# Mutating a nanobody against a putative Streptomyces ATP/GTP-binding protein

Target, a putative ATP/GTP-binding protein from Streptomyces: MGWGDPLTLTVASNLNGCLSALGAHEEARRQCEEAVRRSRLALGPDDPRTLRAASNLAIFLRRLDDHQAALAVWEDTLLRYRRVLGEDHPDTLHAKRDLVALLRAMGEDDRAHAVAGEPPAGP

Starting nanobody, numbered sequentially along its chain: QVQLVESGGGLVQPGRSLRLSCAASGYPLSKSATAWYRQAPGKQRELVASITSLGRTDYADSVKGRFTISRDNGKNTVYLQMNSLKPEDTAVYYCNVGASAYWGQGTQVTVSS

Predicted structure:
């Protein structure tokens, strides 16, 4: 079974970039979803390669304007990055910035503020 | 004003159970991930359990099989059922919604004879 190994998952991620460039967005979505499912089974939900696959899926979901699906993936991914790598790790900080950017694109400025860690305006 | 209110803590004997509640204002729990963290004196806050908006759950190894996270969307509330409590579970417990940097006051759980 080769479709769950790390090299196969890396190739699937690169193919998704190519498919998107050719306008095959729905097929690229299916491939990203499958890559995440296979990675979770083969490597576990907290493996950095699984988290990278999830990040790729969220990016693609945002391209398709499926903001709610992208949000669900980014929130889960950030929680796992914090657990595995800690708050200050570059990958955790990158995931945090991506979630904030998504929330701002959705007009969810209060939620974006909460994720970014801005002090409250006060009473 | 965004609020997270944790409740249900207390002093209990080892082996007993508690159920914690996390009520959120301004965050729709049906559309957000929620996680429970705990912080013991002199230690860093640690992730204990999480539930995604789609209902997938995950647990720290130290609590697997003893703790269960669940969500009631009608009440906009997430629960942490804590069974077979140990002195090591003594901590202030916090909930976090939507990966927020905002934290509530927490609820104290003390497990001692």
């Amino acid at each position: 079974m080769g479709w769950g190994d790390p090299l196969t998952l890396t190739v699937a991620s690169n193919l998704n970039g190519c498919l998107s460039a050719l306008g095959a967005h729905e097929e690229a979505r299916r491939q990203c979803e499958e890559a995440v499912r296979r990675s979770r089974l083969a490597l576990g939900p907290d493996d950095p390669r699984t988290l990278r696959a999830a990040s790729n899926l969220a990016i693609f979901l945002r391209r398709l304007d499926d903001h709610q699906a992208a949000l669900a993936v980014w929130e889960d991914t950030l929680l796992r990055y914090r657990r595995v790598l800690g708050e200050d790790h570059p990958d955790t900080l990158h995931a945090k910035r991506d979630l904030v950017a998504l929330l701002r694109a959705m007009g969810e400025d209060d939620r974006a503020h909460a994720v970014a860690g801005e002090p409250p305006a006060g009473p | 004003q965004v609020q997270l209110v944790e409740s249900g803590g207390g002093l209990v004997q080892p082996g007993r159970s508690l159920r914690l509640s996390c009520a959120a204002s301004g965050y729709p729990l049906s559309k957000s991930a929620t996680a429970w963290y705990r912080q013991a004196p002199g230690k860093q806050r640690e992730l204990v359990a999480s539930i995604t908006s789609l209902g997938r759950t995950d647990y720290a190894d130290s609590v697997k099989g003893r703790f269960t996270i669940s969500r009631d969307n009608g009440k906009n509330t997430v629960y942490l059922q804590m069974n077979s409590l140990k002195p090591e579970d003594t901590a202030v417990y916090y909930c976090n919604v939507g990966a927020s940097a905002y934290w509530g006051q927490g609820t104290q759980v003390t497990v001692s004879s």

All structures and outcomes here are computed predictions, untested by experiment.

## 1. Y59F + A99F

Problem: What would you expect if Y59F + A99F were applied to the starting binder?

Solution: Expect stronger binding, probably. In CDR3, Ala99 touches target Leu78 and hydrogen-bonds through its backbone to target Arg82. Phe99 reaches across target Glu75, Leu78, Leu79, Arg82 and Leu99. Binder Tyr37, Ser50 and Ser53 also gain contacts, while position 59 makes no lasting contact either way. Covering the leucine-rich patch plausibly helps, though this pair cannot separate the mutations. The mutant becomes the parent.

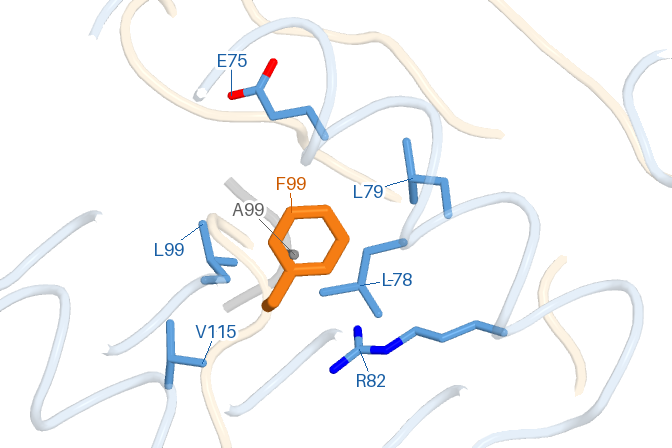
A99F beside target Glu75, Leu78, Leu79, Arg82 and Leu99, with the old side chain gray, the new one orange and target residues blue. Only one of the repeated predictions is pictured each time, with dashes for its possible hydrogen bonds; the text goes by what most predictions agree on, which may be fewer bonds.

## 2. N96S

Problem: True or false: with N96S, the binder is predicted to bind less well than the parent.

Solution: True, far less well. Asn96 in CDR3 only grazes target Arg82, yet the mutant cannot be placed reliably on the target. That faint contact does not explain the loss; Asn96 may support the loop's shape. The parent stays.

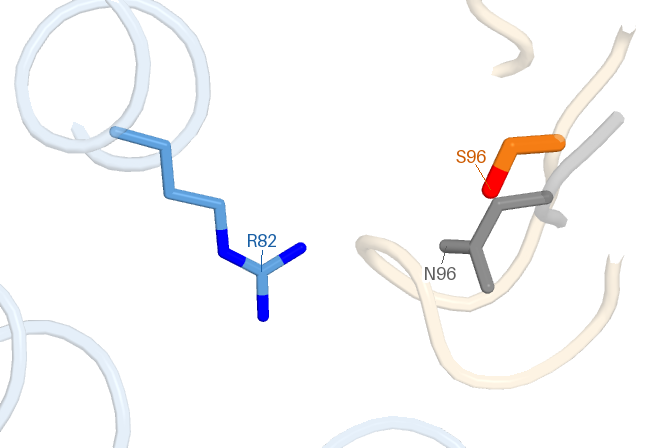
N96S beside target Arg82.

## 3. S50F + T52E

Problem: Is S50F + T52E neutral for predicted binding?

Solution: No, it is strongly detrimental. In CDR2, Ser50 rests against target Leu79, and Thr52 brushes target Glu75 and Leu79. The mutant has no dependable docked structure. Phenylalanine may crowd the interface, or glutamate may be repelled by target Glu75 and Asp76. Neither is kept.

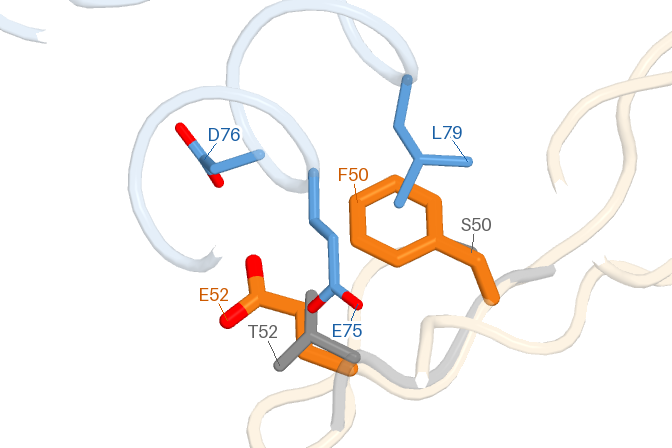
S50F + T52E laid onto the parent's pose, near target Glu75, Asp76 and Leu79.

## 4. S53K + G98E

Problem: Categorise S53K + G98E: affinity-enhancing, affinity-reducing or affinity-neutral.

Solution: Predicted to be sharply affinity-reducing. Binder Ser53 hydrogen-bonds to target Glu75 through backbone and side chain, while binder Gly98 skims target Val115. No convincing complex emerges for the mutant. Losing the serine hydroxyl or forcing a charged side chain into position 98 could be responsible. The parent stays.

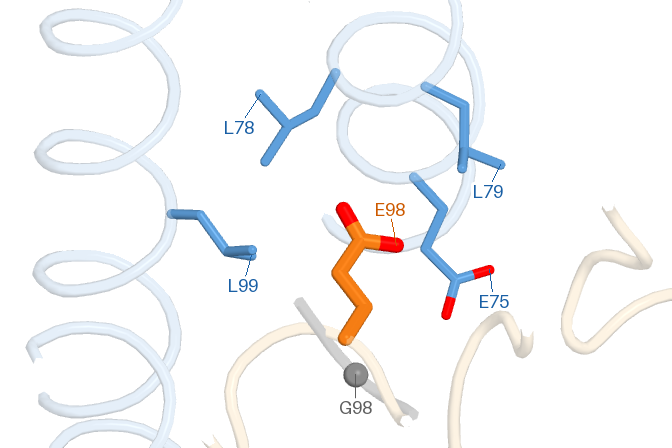
G98E laid onto the parent's pose, near target Glu75, Leu78, Leu79 and Leu99.

## 5. F99E + A101L

Problem: What would you expect from F99E + A101L?

Solution: Expect much weaker binding. In the parent, Phe99 covers the target's leucine patch and Ala101 forms a backbone hydrogen bond with target Ala114. The mutant's placement is uncertain. Burying a carboxylate among leucines is probably costly, although A101L may contribute. Both are discarded.

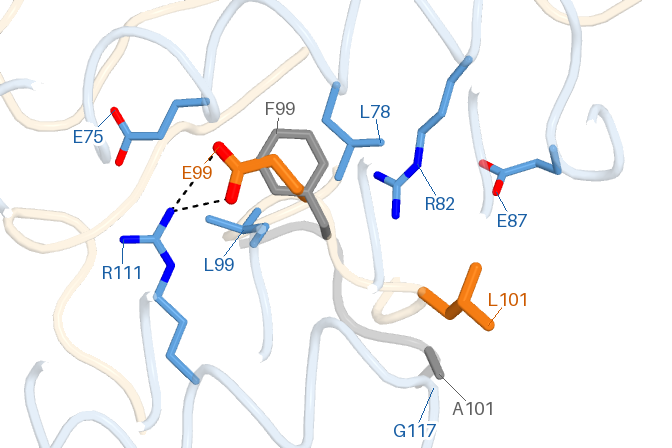
F99E + A101L with target Glu75, Leu78, Arg82, Leu99 and Gly117.

## 6. F59Y + F99V

Problem: True or false: F59Y + F99V lowers predicted affinity relative to the parent.

Solution: False; it is modelled to bind about as well. Binder Val99 keeps most of the patch, losing target Leu79 but adding a backbone hydrogen bond to target Arg82. Binder Tyr37 and Ser53 lose hydrogen bonds, Ser32 gains one, and position 59 remains unengaged. This mutant differs from the starting binder only by A99V, suggesting that position 99 can supply the earlier gain alone. The parent keeps Phe59 and Phe99.

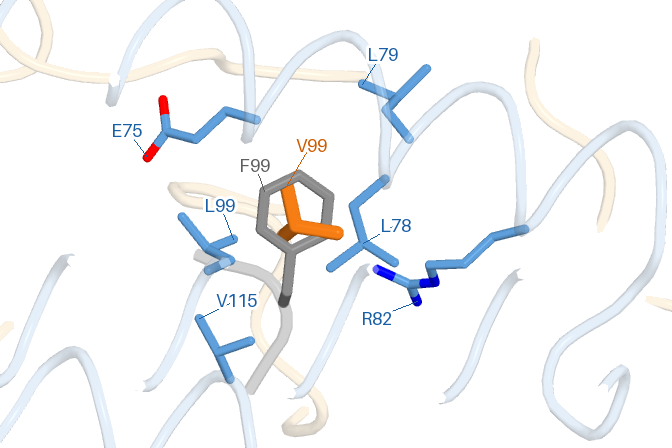
F99V beside target Glu75, Leu78, Leu79, Arg82 and Leu99.

## 7. S53R

Problem: Is S53R a neutral change as far as binding goes?

Solution: No, it is predicted to be detrimental. Binder Arg53 hydrogen-bonds to target Gln68 and leans on target Leu71. It keeps the backbone bond to target Glu75 but loses serine's side-chain bond there. The new contacts apparently fail to compensate, perhaps because a long, flexible side chain is costly to immobilise. Ser53 stays.

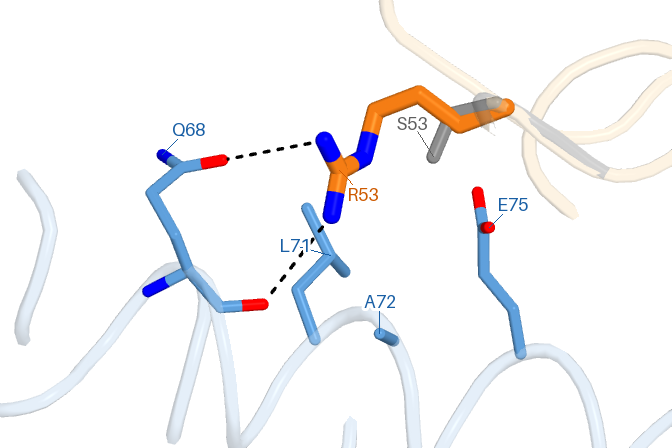
S53R beside target Gln68, Leu71, Ala72 and Glu75.

## 8. F59Y + G98A

Problem: Categorise F59Y + G98A: does it enhance, reduce or preserve affinity?

Solution: It reduces predicted affinity. Binder position 98 trades a faint contact with target Val115 for one with target Arg111, and position 59 still has no steady partner. Binder Tyr102 loses its hold on target Gly117 and Glu118. Glycine may permit a CDR3 shape that alanine disfavors, though G98A is not tested alone. The parent stays.

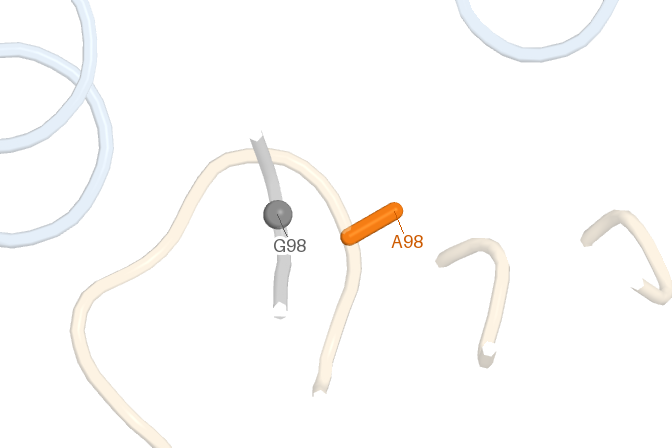
G98A, with no target residue close enough to draw.

## 9. S50G

Problem: What would you expect if S50G were applied to the parent?

Solution: Expect stronger binding, probably. Binder Gly50 touches target Leu79 more lightly than serine does, but binder Thr52 now settles against target Glu75, and binder Asp58 against target Arg83. Removing the side chain may let CDR2 sit closer to the target helix. This mutant becomes the parent.

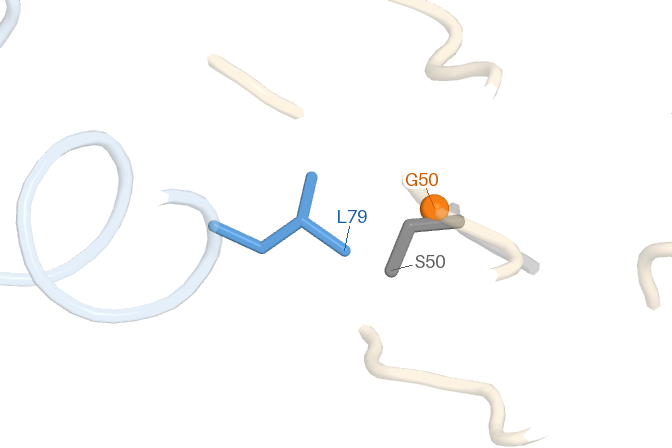
S50G beside target Leu79.

## 10. T52Y + D58W

Problem: True or false: with T52Y + D58W, predicted binding falls below the parent's.

Solution: True, by a wide margin. Binder Tyr52 keeps threonine's contacts with target Glu75 and Asp76, hydrogen-bonds to the latter and reaches target Leu79. Binder Trp58 still touches target Arg83 but cannot form aspartate's salt bridge. Contacts also shift in CDR1 and CDR3, suggesting that the added bulk disturbs the overall fit. Neither mutation is kept.

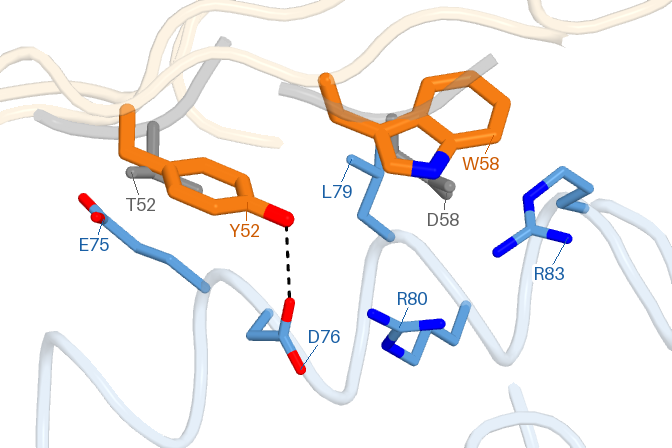
T52Y + D58W beside target Glu75, Asp76, Leu79, Arg80 and Arg83.

## 11. Y102N

Problem: Is Y102N neutral for predicted binding?

Solution: Yes, roughly neutral. Tyr102 in CDR3 lies against target Ala114 and Gly117 and hydrogen-bonds to the backbone of target Glu118. Asn102 makes no persistent contact, so these interactions seem dispensable. The parent retains Tyr102.

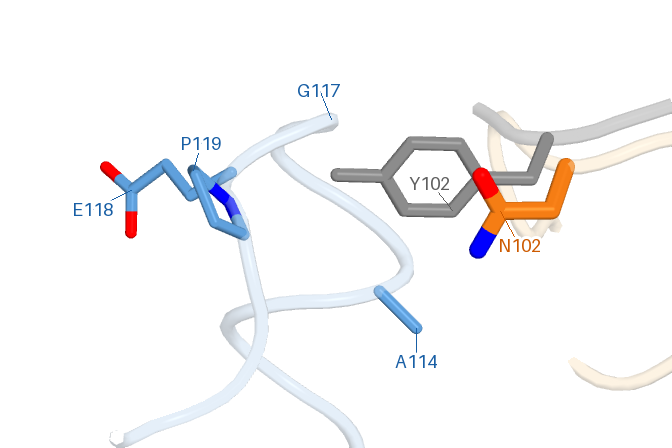
Y102N beside target Ala114, Gly117, Glu118 and Pro119.

## 12. Y27I + T52N

Problem: Categorise Y27I + T52N: affinity-enhancing, affinity-reducing or affinity-neutral.

Solution: Strongly affinity-reducing, by prediction. In CDR1, Ile27 still touches target Arg111 but lacks tyrosine's ring and hydrogen bond. Binder Asn52 only skims target Ala72, Glu75 and Asp76, whereas threonine fits against the acidic pair. Poorer packing at either site could explain the loss. The parent stays.

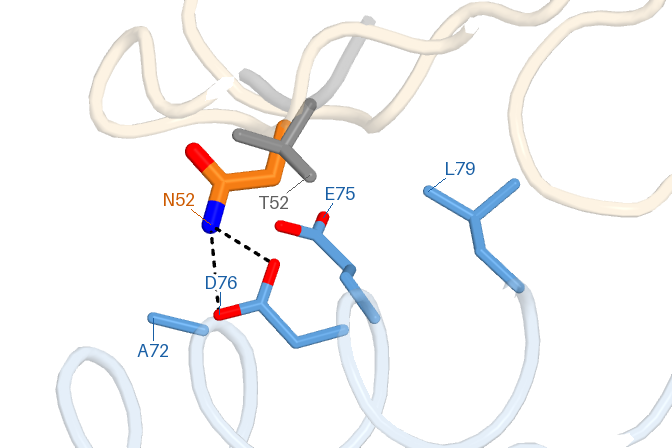
T52N beside target Ala72, Glu75, Asp76 and Leu79.

## 13. S53Y + A101I

Problem: What would you expect from S53Y + A101I?

Solution: Expect weaker binding. Like arginine before it, binder Tyr53 reaches target Gln68 and Leu71 while giving up the side-chain bond to target Glu75. Binder Ile101 keeps the backbone bond to target Ala114 and touches target Gly117, while binder Tyr102 loses contacts. This fits a preference for Ser53, although either mutation could matter. Both are dropped.

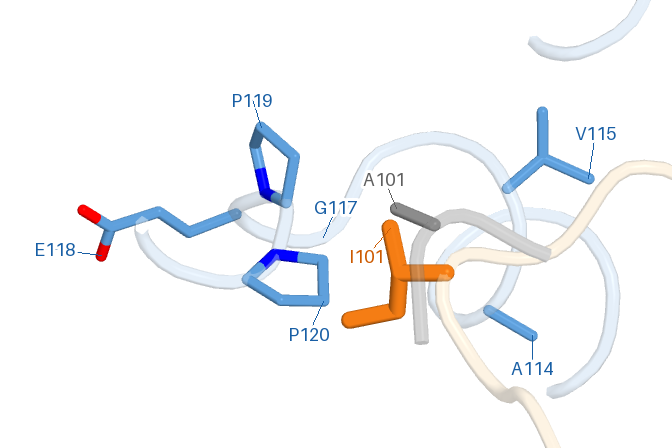
A101I beside target Ala114, Val115, Gly117 and Glu118.

## 14. F59Y + F99L

Problem: True or false: with F59Y + F99L, the binder is expected to bind less well than the parent.

Solution: True, far less well. Binder Leu99 touches the same target residues as Phe99, so its contacts do not explain the drop. Binder position 59 loses a glancing contact with target Arg83, and binder Asp58 loses its packing there. Binder Tyr37 also loses hydrogen bonds to target Arg82 and Glu87. Since valine is tolerated in an earlier parent, side-chain shape and surroundings may matter more than size alone. The parent stays.

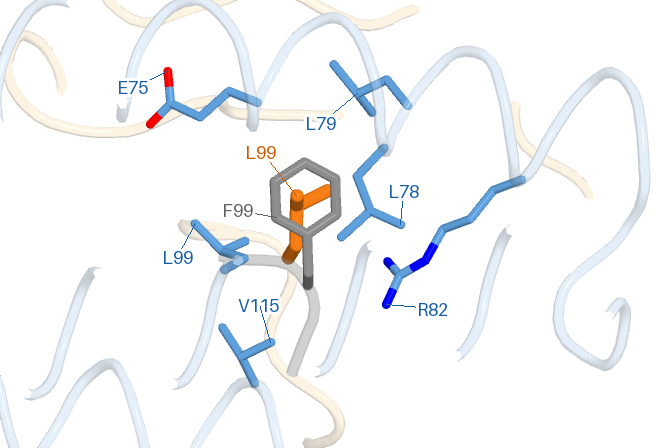
F99L beside target Glu75, Leu78, Leu79, Arg82 and Leu99.

## 15. Y27F + D58S

Problem: Is Y27F + D58S a neutral change as far as binding goes?

Solution: No, it is predicted to be beneficial. Binder Phe27 stays against target Arg111 without tyrosine's hydrogen bond. Binder Ser58 gives up the salt bridge and only brushes target Leu79, Arg80 and Arg83. Meanwhile, binder Leu47 gains contact with target Leu79, and binder Phe99 with target Val115. Better nonpolar packing may outweigh the lost polar bonds, though neither mutation can be credited alone. This mutant becomes the parent.

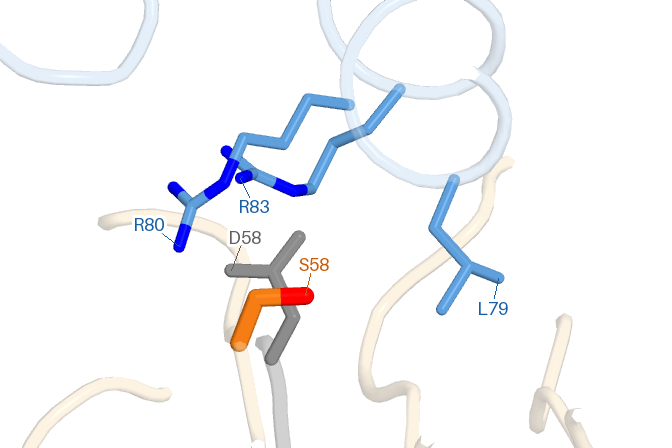
D58S beside target Leu79, Arg80 and Arg83.

## 16. K31R + Y102R

Problem: Categorise K31R + Y102R: does it enhance, reduce or preserve affinity?

Solution: It roughly preserves predicted affinity. In CDR1, Arg31 hydrogen-bonds to target Arg111 through its backbone, just as lysine does. Binder Arg102 loses tyrosine's contacts with target Ala114 and Glu118, again suggesting that they contribute little. The parent stays.

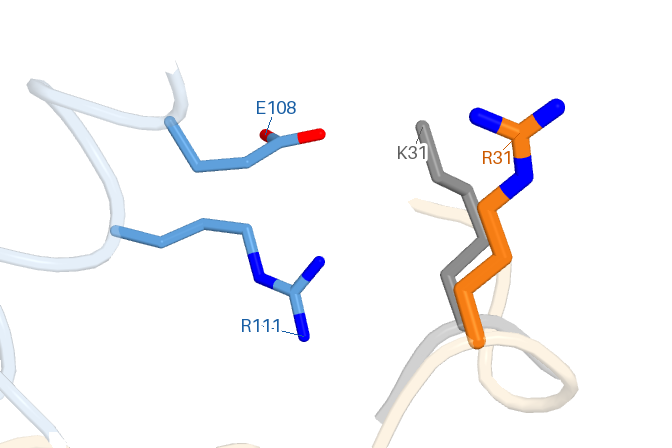
K31R beside target Glu108 and Arg111.

## What this target wants

The best design is mutant 15, which carries Y27F + S50G + D58S + Y59F + A99F and is predicted to bind far better than the starting nanobody.

Its sequence: QVQLVESGGGLVQPGRSLRLSCAASGFPLSKSATAWYRQAPGKQRELVAGITSLGRTSFADSVKGRFTISRDNGKNTVYLQMNSLKPEDTAVYYCNVGFSAYWGQGTQVTVSS

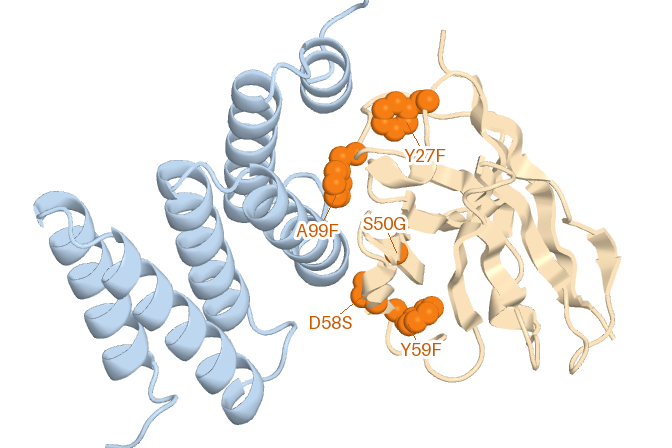
The final complex, with the target pale blue, the binder pale orange and side chains that differ from the start as orange spheres.

The predictions favor a well-fitting hydrophobic side chain at binder position 99, against target Leu78, Leu79 and Leu99. Phenylalanine serves well, and valine is comparable in the one setting tried. In CDR2, they favor glycine at 50 and small hydroxyl-bearing residues, Thr52 and Ser53, along the target's acidic Glu75 and Asp76. Binder Phe27 and Ser58 are favored as a pair, and Asn96 and Gly98 appear worth keeping despite their scant contacts. Binder positions 31 and 101 bond through their backbones, while 102 tolerates change.

The predictions argue against N96S and S53R. With less certainty, because the mutations come in pairs, they also disfavor bulk at binder positions 50, 52, 58 and 101, any of the side chains tried at 98, and glutamate or leucine at 99. Overall, a close fit along the target helix appears to count for more than extra contacts from large side chains.